The target was the SufBD protein from Neglectibacter timonensis.

Target sequence: METMNLEDLICSLRSSKPSQGYRAFQQLLEIGRDSDVLSGYLEEFLSLSEGKNSYLRTRGLLLLCANAKWDSAGKINAALERILGHITDEKPIVSRQFIQSLPEMLQGKPEVREQVREALLKADLSRYADSMQPLVERDIQKALSEI

Starting minibinder sequence: PSLEDKKKIKKITKEMFKISDYLHDKVEEVKKKYGKDKKYKKDIKELEKLLDVVHDYLFYALFDPNLENVKVLKKKHEKSAKKVIKALKKVLGQ

This is the structural model for those sequences.
Amino acid sequence: METMNLEDLICSLRSSKPSQGYRAFQQLLEIGRDSDVLSGYLEEFLSLSEGKNSYLRTRGLLLLCANAKWDSAGKINAALERILGHITDEKPIVSRQFIQSLPEMLQGKPEVREQVREALLKADLSRYADSMQPLVERDIQKALSEI
Amino acid sequence: PSLEDKKKIKKITKEMFKISDYLHDKVEEVKKKYGKDKKYKKDIKELEKLLDVVHDYLFYALFDPNLENVKVLKKKHEKSAKKVIKALKKVLGQ
Repeated sequence: METMNLEDLICSLRSSKPSQGYRAFQQLLEIGRDSDVLSGYLEEFLSLSEGKNSYLRTRGLLLLCANAKWDSAGKINAALERILGHITDEKPIVSRQFIQSLPEMLQGKPEVREQVREALLKADLSRYADSMQPLVERDIQKALSEI
Repeated sequence: PSLEDKKKIKKITKEMFKISDYLHDKVEEVKKKYGKDKKYKKDIKELEKLLDVVHDYLFYALFDPNLENVKVLKKKHEKSAKKVIKALKKVLGQ
């Protein structure tokens, strides 16, 4: 039933076809939570998080969070300010998903807790529609209570 | 959410996936056939923008644990999908 090797999954991760890209993302997410096999792809996930498409950015960010515990080389630490910029991502759905995943990232990277806490406290939500600001604020407060 | 709600959300998002994949494939067909023709450059850009909105609603639904929210997102996804279909018909009917 595993019809694709790891390289194929990584290639599919960038697919703009929803069923293909999301399926690969789900499989990679489970793999990273269960083993360190994706630790060599952290630069790929970081690159994905900088992309144009909101769903691609979310895939990258969530994979970074899930694999933070395997980041022995400190690639997340070195790119932390760029990664935390997505707390106020252009699209609120990316912001919300990333904020919700920050507790997982901190389980793997407890040393950056205060930087993450500061970024959450400083987040300026004025770029979001009035209907979305309370939802992101709620996510921020929940994350602050958990970290 | 309840097991019942999780099953209903999965069914809804499965249907949304089918529609989104279909529209993706149709837009890719148009891009392959007309992508190098300057006459259609604006139309193709509009198709891509409209498809991104469809994909965003699917994306929102995939991460929302609340069934009632997902039902609202399904309706928004359908409305945005109709806009892509209308734009596709304009290009293909010309």

All structures and effects on binding were computed, and none was measured.

## Round 1

Thr13Arg, in binder helix 1, was predicted to be neutral. Neither side chain held a lasting contact with the target. Binder Asp56 lost its hydrogen bond to target Ser54, at no evident cost. The starting design remained the current lead.

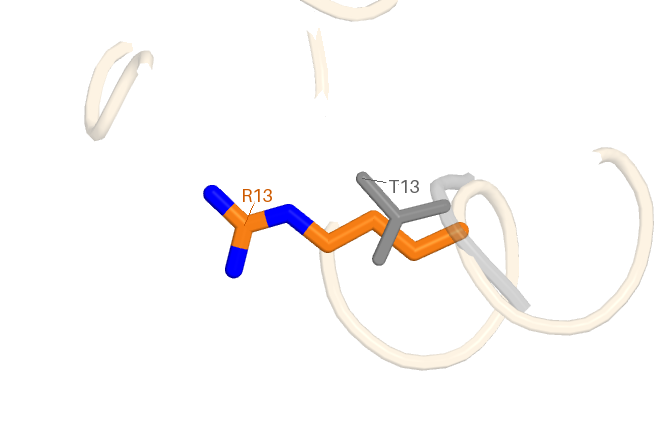
Thr13Arg, with the old side chain gray and the new one orange; target residues, blue in the close-ups, are too distant to be drawn here. Each close-up shows one of several predicted models, with close polar atoms joined by dashes; the text goes by what most predictions agree on, which may be fewer bonds.

## Round 2

With Phe17Asp in helix 1 and Tyr60Phe in helix 2, predicted affinity decreased sharply, and the pair was discarded. Binder Phe17 had rested against target Pro18, Ser19 and Tyr22, and binder Tyr60 against target Ile93. The variant could not be placed reliably on the target. A small, charged side chain on a largely nonpolar patch seemed a likelier cause than the loss of a hydroxyl, but the changes were not separated.

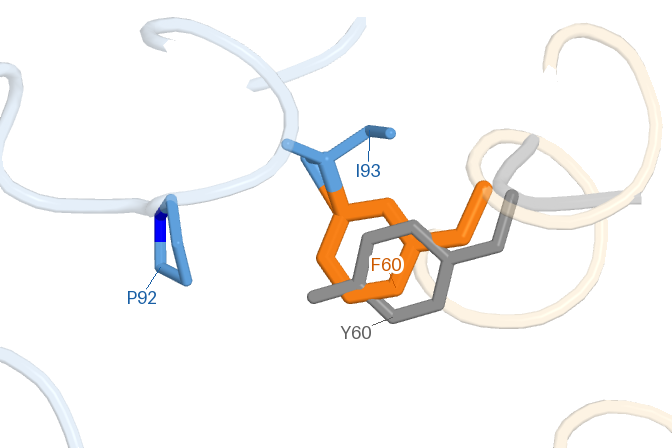
Tyr60Phe with target Pro92 and Ile93.

## Round 3

Asp21Leu, in helix 1, was predicted to be strongly deleterious and was rejected. The aspartate had lain against target Lys17 and Ser19, hydrogen bonding to the side chain and backbone of the serine. No dependable binding mode emerged with leucine. Its side chain is similar in shape but cannot form hydrogen bonds, which suggested that this polar anchor was important.

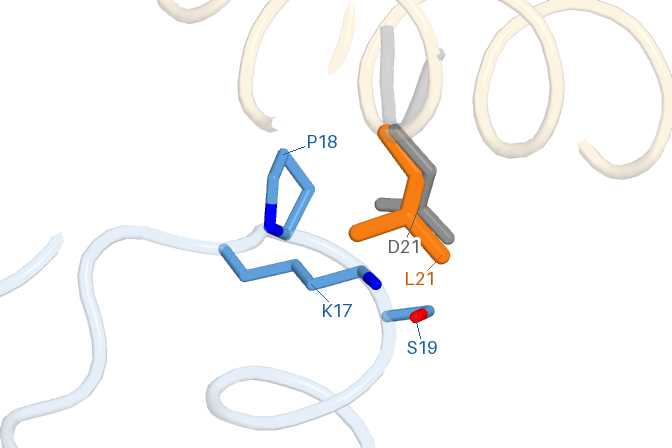
Asp21Leu laid onto the earlier design's pose, with target Lys17, Pro18 and Ser19.

## Round 4

Computed binding went down steeply when Phe17Gln was combined with Leu58Ala in helix 2, and neither was kept. Binder Gln17 made a hydrogen bond to the backbone of target Ser19 but gave up the ring's packing against Pro18, Ser19 and Tyr22. Binder Ala58 fell short of target Pro18, which the leucine had touched. The new bond apparently could not make up for the nonpolar cover removed from the proline.

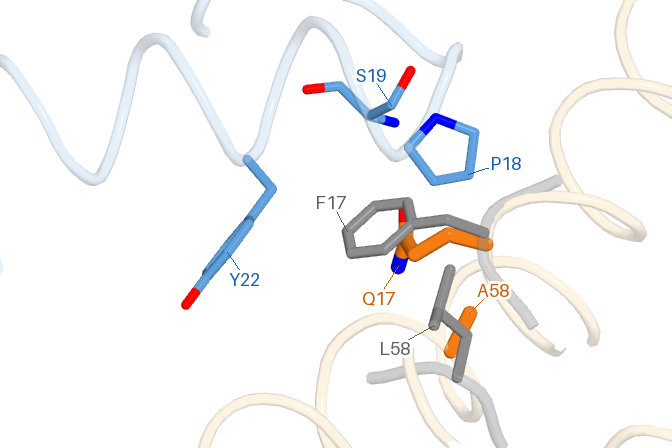
Phe17Gln and Leu58Ala with target Pro18, Ser19 and Tyr22.

## Round 5

Asp56Pro with Phe59Val, both in helix 2, gave lower predicted affinity, so the starting design was retained. Binder Pro56 touched target Ile93, replacing the aspartate's hydrogen bond to Ser54 and salt bridge to Lys91. Binder Val59 met target Tyr22 and Gln97, whereas the phenylalanine had met Tyr55, Thr58 and Ile93.

The binder shifted as a whole. Its His55 and Leu58 left target Pro18, its His24 reached that proline, and its Asp52 hydrogen bonded to target Tyr55. Proline tends to distort helices and may have driven the movement, although the smaller valine could also have contributed.

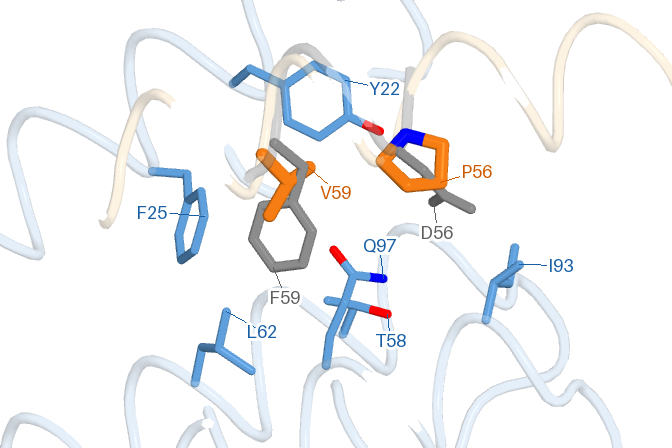
Phe59Val and Asp56Pro, with the old binder laid onto the new pose, beside target Tyr22, Phe25, Thr58, Leu62, Ile93 and Gln97.

## Round 6

The variant carrying Phe17Tyr and, in helix 2, Phe63Tyr was inferior by the score and was set aside. Binder Tyr17 stayed against target Ser19 and Tyr22 but lost Pro18. Binder Tyr63 kept the phenylalanine's contacts with target Leu62 and Gln97 and added Tyr22 and Phe25. This wider reach brought no net gain, perhaps because Pro18 was less well covered or because a hydroxyl is costly to bury without a partner.

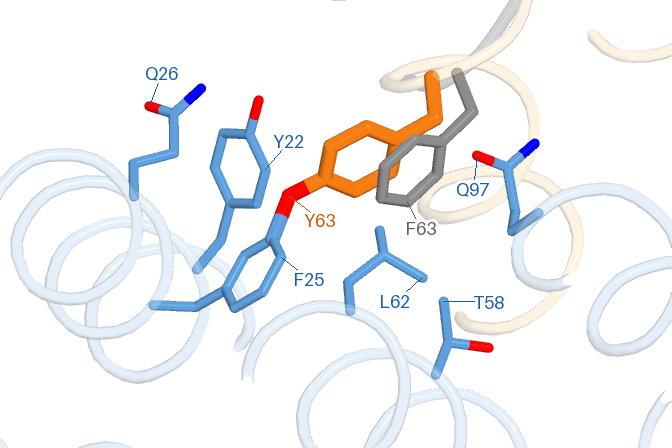
Phe63Tyr with target Tyr22, Phe25, Gln26, Thr58, Leu62 and Gln97.

## Round 7

Predicted affinity increased with His55Lys and Tyr60Trp, both in helix 2, and this variant became the current lead. Binder Lys55 preserved the histidine's packing against target Pro18 and Tyr55 and added a hydrogen bond to the backbone of Ser16, in a loop. Binder Trp60 extended the tyrosine's contact with target Ile93 to Pro92 and Met132. Binder His24 also reached target Pro18.

Lysine can lay its hydrocarbon stem along rings while its amine reaches a backbone carbonyl, and the broad indole of tryptophan can cover more nonpolar surface than tyrosine. Either or both could have produced the gain.

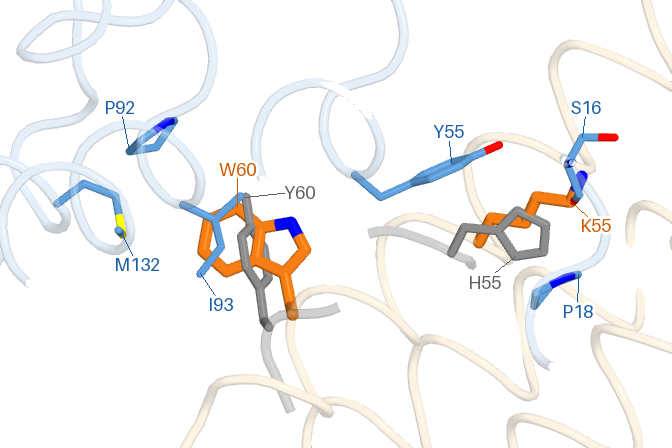
His55Lys and Tyr60Trp with target Ser16, Pro18, Tyr55, Pro92, Ile93 and Met132.

## Round 8

Phe17Leu, together with Leu62Gln in helix 2, was predicted to be deleterious and was not adopted. Binder Leu17 retained target Pro18 and Ser19 but no longer reached Tyr22. Binder Gln62 still touched that tyrosine, as the leucine had, though with a more polar side chain. Poorer nonpolar packing around the target's Tyr22 ring was a plausible consequence of either change.

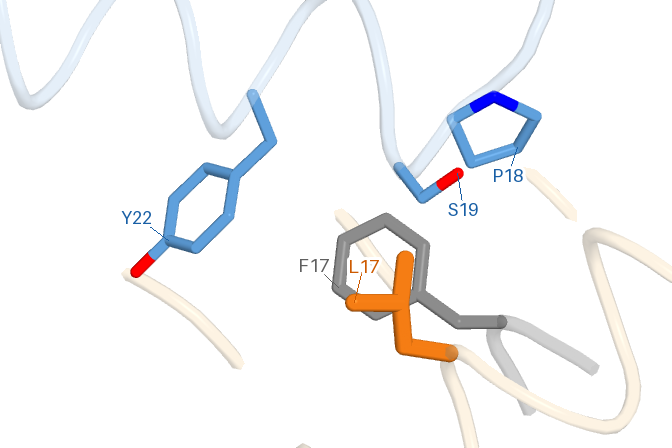
Phe17Leu with target Pro18, Ser19 and Tyr22.

## Round 9

For Phe17Glu with Phe63Tyr, computed binding went down, leaving the current lead in place. Binder Glu17 touched only target Ser19, and binder Ser20 also lost its contact with target Pro18. Binder Tyr63 again gained target Tyr22 and Phe25, while losing the contact with Thr58 that Phe63 made in the current lead. A carboxylate seemed a poor substitute for a ring beside Pro18 and Tyr22, but its effect could not be separated from that of Tyr63.

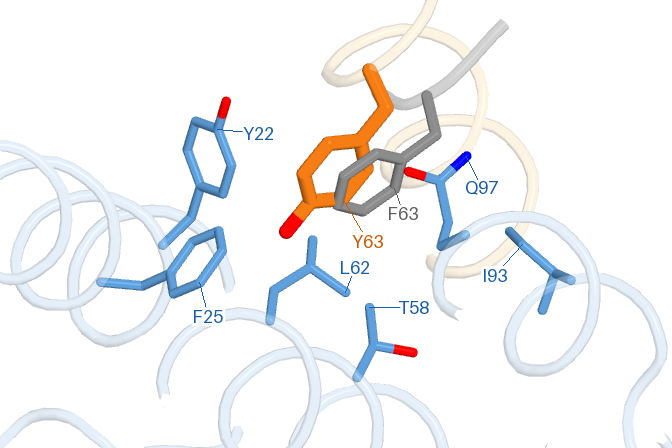
Phe63Tyr with target Tyr22, Phe25, Thr58, Leu62, Ile93 and Gln97.

## Round 10

Predicted affinity was lower with Phe63Leu alone, and the phenylalanine was kept. Its ring had spanned target Thr58, Leu62 and Gln97, whereas the leucine reached only Gln97. Nonpolar character was apparently not enough here without the reach and flat face of the ring.

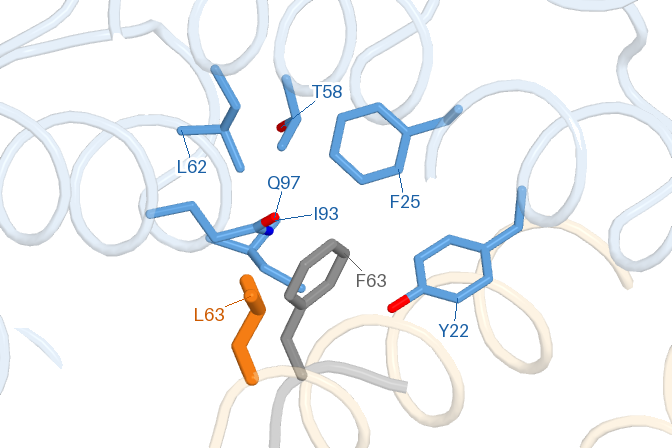
Phe63Leu with target Tyr22, Phe25, Thr58, Leu62, Ile93 and Gln97.

## Round 11

Phe59Glu was predicted to be beneficial and was carried into the current lead, alongside Lys55 and Trp60. The phenylalanine had lain against target Tyr55, Thr58 and Ile93. The glutamate retained contact with Tyr55 and Ile93 and hydrogen bonded to Ser54 and Thr58. Binder Phe63 also gained contacts with target Ile93, Arg96 and Gln100.

Although a large nonpolar residue had occupied this site, the target offered hydroxyl groups there. Glutamate probably suited it by satisfying these with its carboxylate while its stem continued to pack.

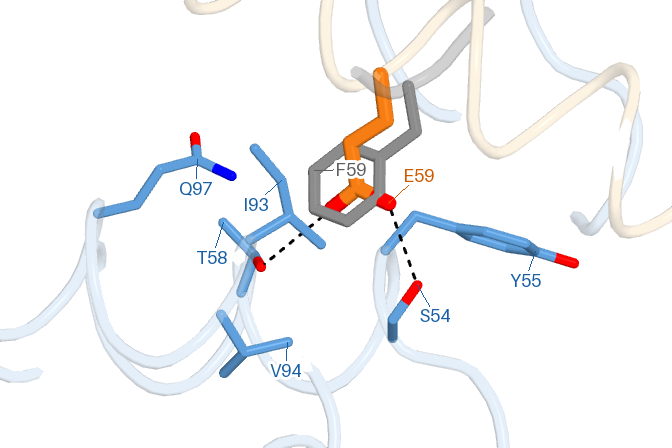
Phe59Glu with target Ser54, Tyr55, Thr58, Ile93, Val94 and Gln97.

## Round 12

A large decrease in predicted affinity followed Glu59Thr with Phe63His, and both were dropped. Binder Thr59 touched only target Tyr55 and made none of the glutamate's hydrogen bonds. Binder His63 hydrogen bonded to target Tyr22 and touched Phe25 and Gln97, but left Ile93, Arg96 and Gln100. Binder Trp60 lost target Pro92 as well. Hydrogen bonds gained elsewhere, from binder Asp52 to target Tyr55 and binder Asp56 to target Ser54, evidently did not compensate for these losses.

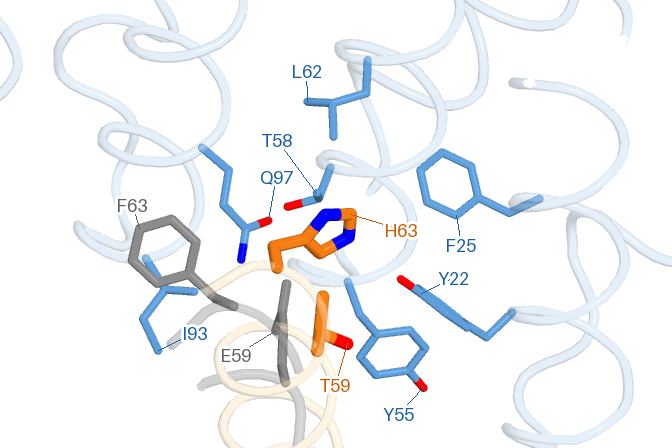
Phe63His and Glu59Thr with target Tyr22, Phe25, Tyr55, Thr58, Leu62, Ile93 and Gln97.

## Round 13

Asp25Glu in helix 1, paired with Trp60Asp, was far inferior by the score and was not retained. Binder Glu25 kept the aspartate's charge but not its salt bridge to target Lys17. Binder Asp60 touched only target Ile93, whereas the tryptophan in the current lead covered Pro92, Ile93, Arg96 and Met132. Binder Lys55 lost its bond to target Ser16 and, like binder Leu58, parted from Pro18. Both the Lys17 region and the nonpolar patch around Ile93 were disturbed, so either change could have been responsible.

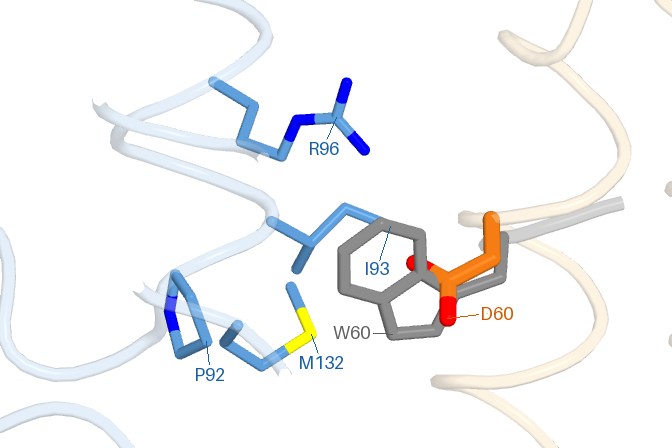
Trp60Asp with target Pro92, Ile93, Arg96 and Met132.

## Round 14

His24Tyr, in helix 1, left predicted affinity essentially unchanged, and the current lead kept its histidine. Either ring lay along target Ser16, Lys17 and Pro18, suggesting some latitude in ring size. The variant lost the salt bridge from binder Asp56 to target Lys91, the contact of binder Leu58 with target Pro18, and the hydrogen bond from binder Glu59 to target Ser54. Not every such contact appeared to be essential.

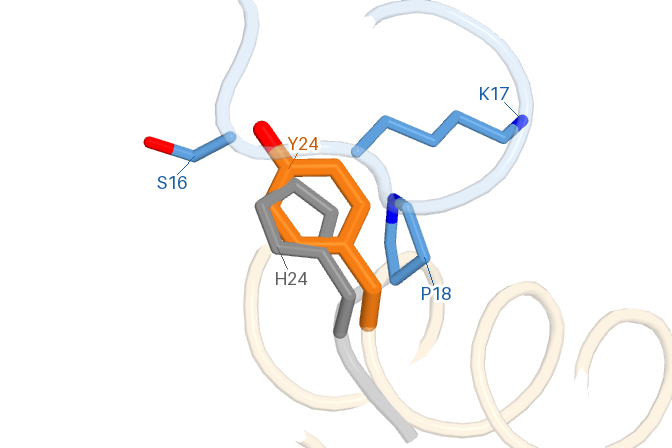
His24Tyr with target Ser16, Lys17 and Pro18.

## Round 15

Computed binding went down markedly with Lys33Arg, in helix 1, and the change was rejected. Neither residue engaged the target consistently, and the charge was conserved. Binder Phe63 lost target Arg96 and Gln100, but the contacts did not explain how a change outside the interface had so large an effect.

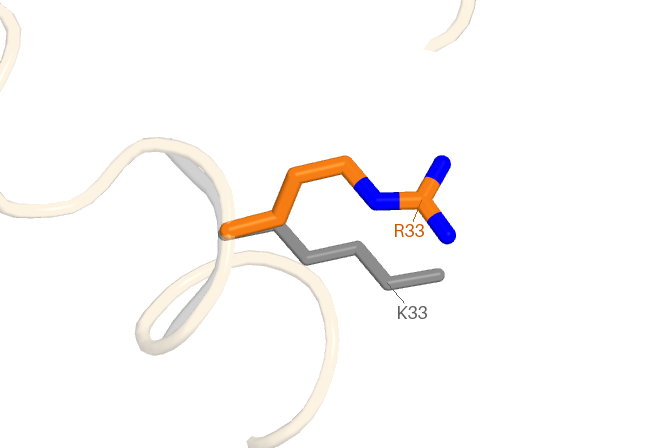
Lys33Arg, with no target residue near enough to be drawn.

## Round 16

With Glu59Asp and Leu62Met, predicted affinity was much lower, and the current lead stood. Binder Asp59 only grazed target Tyr55, Thr58 and Ile93 and lacked the hydrogen bonds to Ser54 and Thr58. Binder Met62 touched target Tyr22, as leucine had. Binder Phe63 exchanged target Ile93, Arg96 and Gln100 for Phe25. Aspartate, a methylene shorter than glutamate, probably could not reach the hydroxyls, although a contribution from the methionine was not excluded.

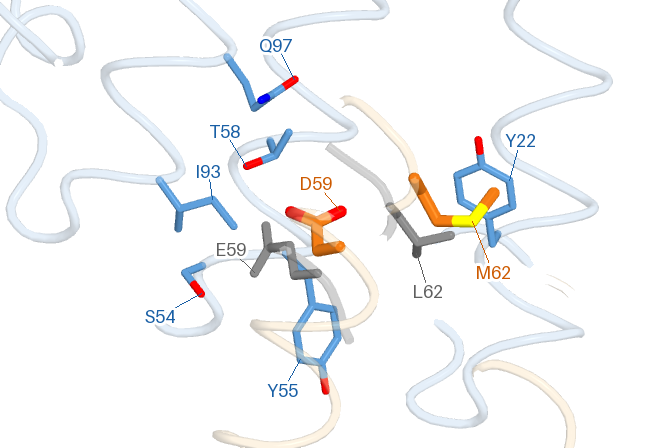
Glu59Asp and Leu62Met with target Tyr22, Ser54, Tyr55, Thr58, Ile93 and Gln97.

## Round 17

Asp25Asn produced a large decrease in predicted affinity and was discarded. The neutral amide merely brushed target Lys17, with which the aspartate had formed a salt bridge. Binder Phe63 also lost target Arg96 and Gln100 and gained Thr58. Taken with the failure of Glu25 to form the bridge, this suggested that the site needed both a negative charge and the length of aspartate.

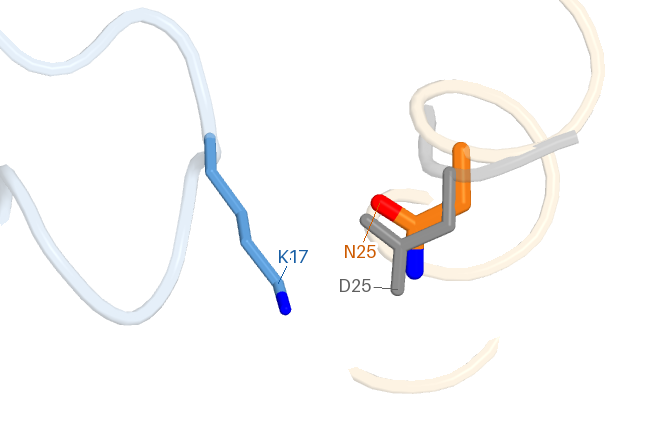
Asp25Asn with target Lys17.

## Round 18

Asp21Trp was predicted to be highly deleterious and was not kept. As with leucine at this position, no trustworthy placement of the binder was obtained. The bulky indole could not accept hydrogen bonds from target Ser19 as the carboxylate had, and may also have crowded Lys17.

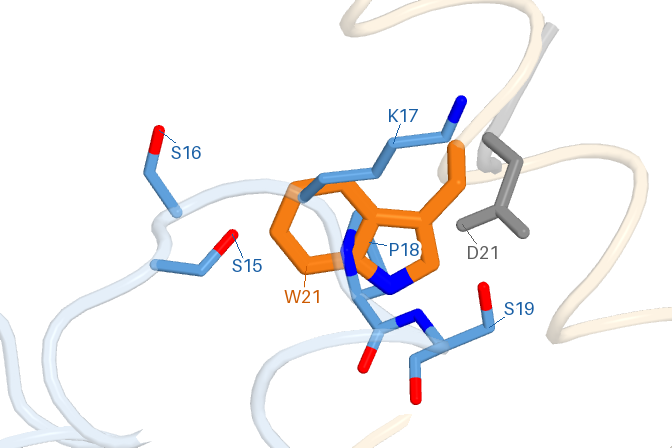
Asp21Trp laid onto the earlier design's pose, with target Ser15, Ser16, Lys17, Pro18 and Ser19.

## Final design and preferences of the target

The best design came from round 11 and differed from the start by His55Lys, Phe59Glu and Tyr60Trp. Its predicted affinity was much higher than that of the starting design, and its interface was modelled with confidence.

Final minibinder sequence: PSLEDKKKIKKITKEMFKISDYLHDKVEEVKKKYGKDKKYKKDIKELEKLLDVVKDYLEWALFDPNLENVKVLKKKHEKSAKKVIKALKKVLGQ

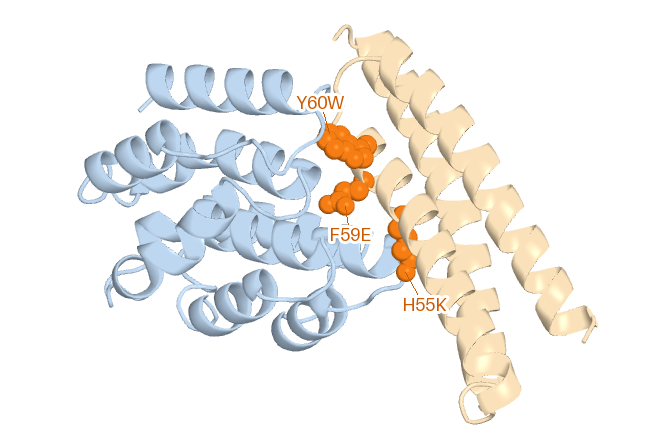
The final complex, with the target pale blue, the binder pale orange and side chains that differ from the start as orange spheres.

On binder helix 1, the predictions favored short acidic side chains: Asp21 to hydrogen bond with target Ser19, and Asp25 to pair with target Lys17. They also favored Phe17 over target Pro18 and Tyr22, although every replacement there came with another change. Position 24 accepted histidine or tyrosine.

On helix 2, they favored Glu59, long enough to reach the hydroxyls of target Ser54 and Thr58, and Phe63, a nonpolar ring against target Ile93, Arg96, Gln97 and Gln100. Lys55, reaching the target's Ser16 backbone, and Trp60, covering target Pro92, Ile93 and Met132, were favored as a pair. Binder Leu58 and Leu62 supplied nonpolar cover for target Pro18 and Tyr22, respectively.

The predictions argued most directly against nonpolar residues at binder position 21, loss of charge at 25, a smaller aliphatic residue at 63 and, for unexplained reasons, arginine at 33. Paired changes also cautioned against short side chains at 59, acidic ones at 17 or 60, and proline at 56.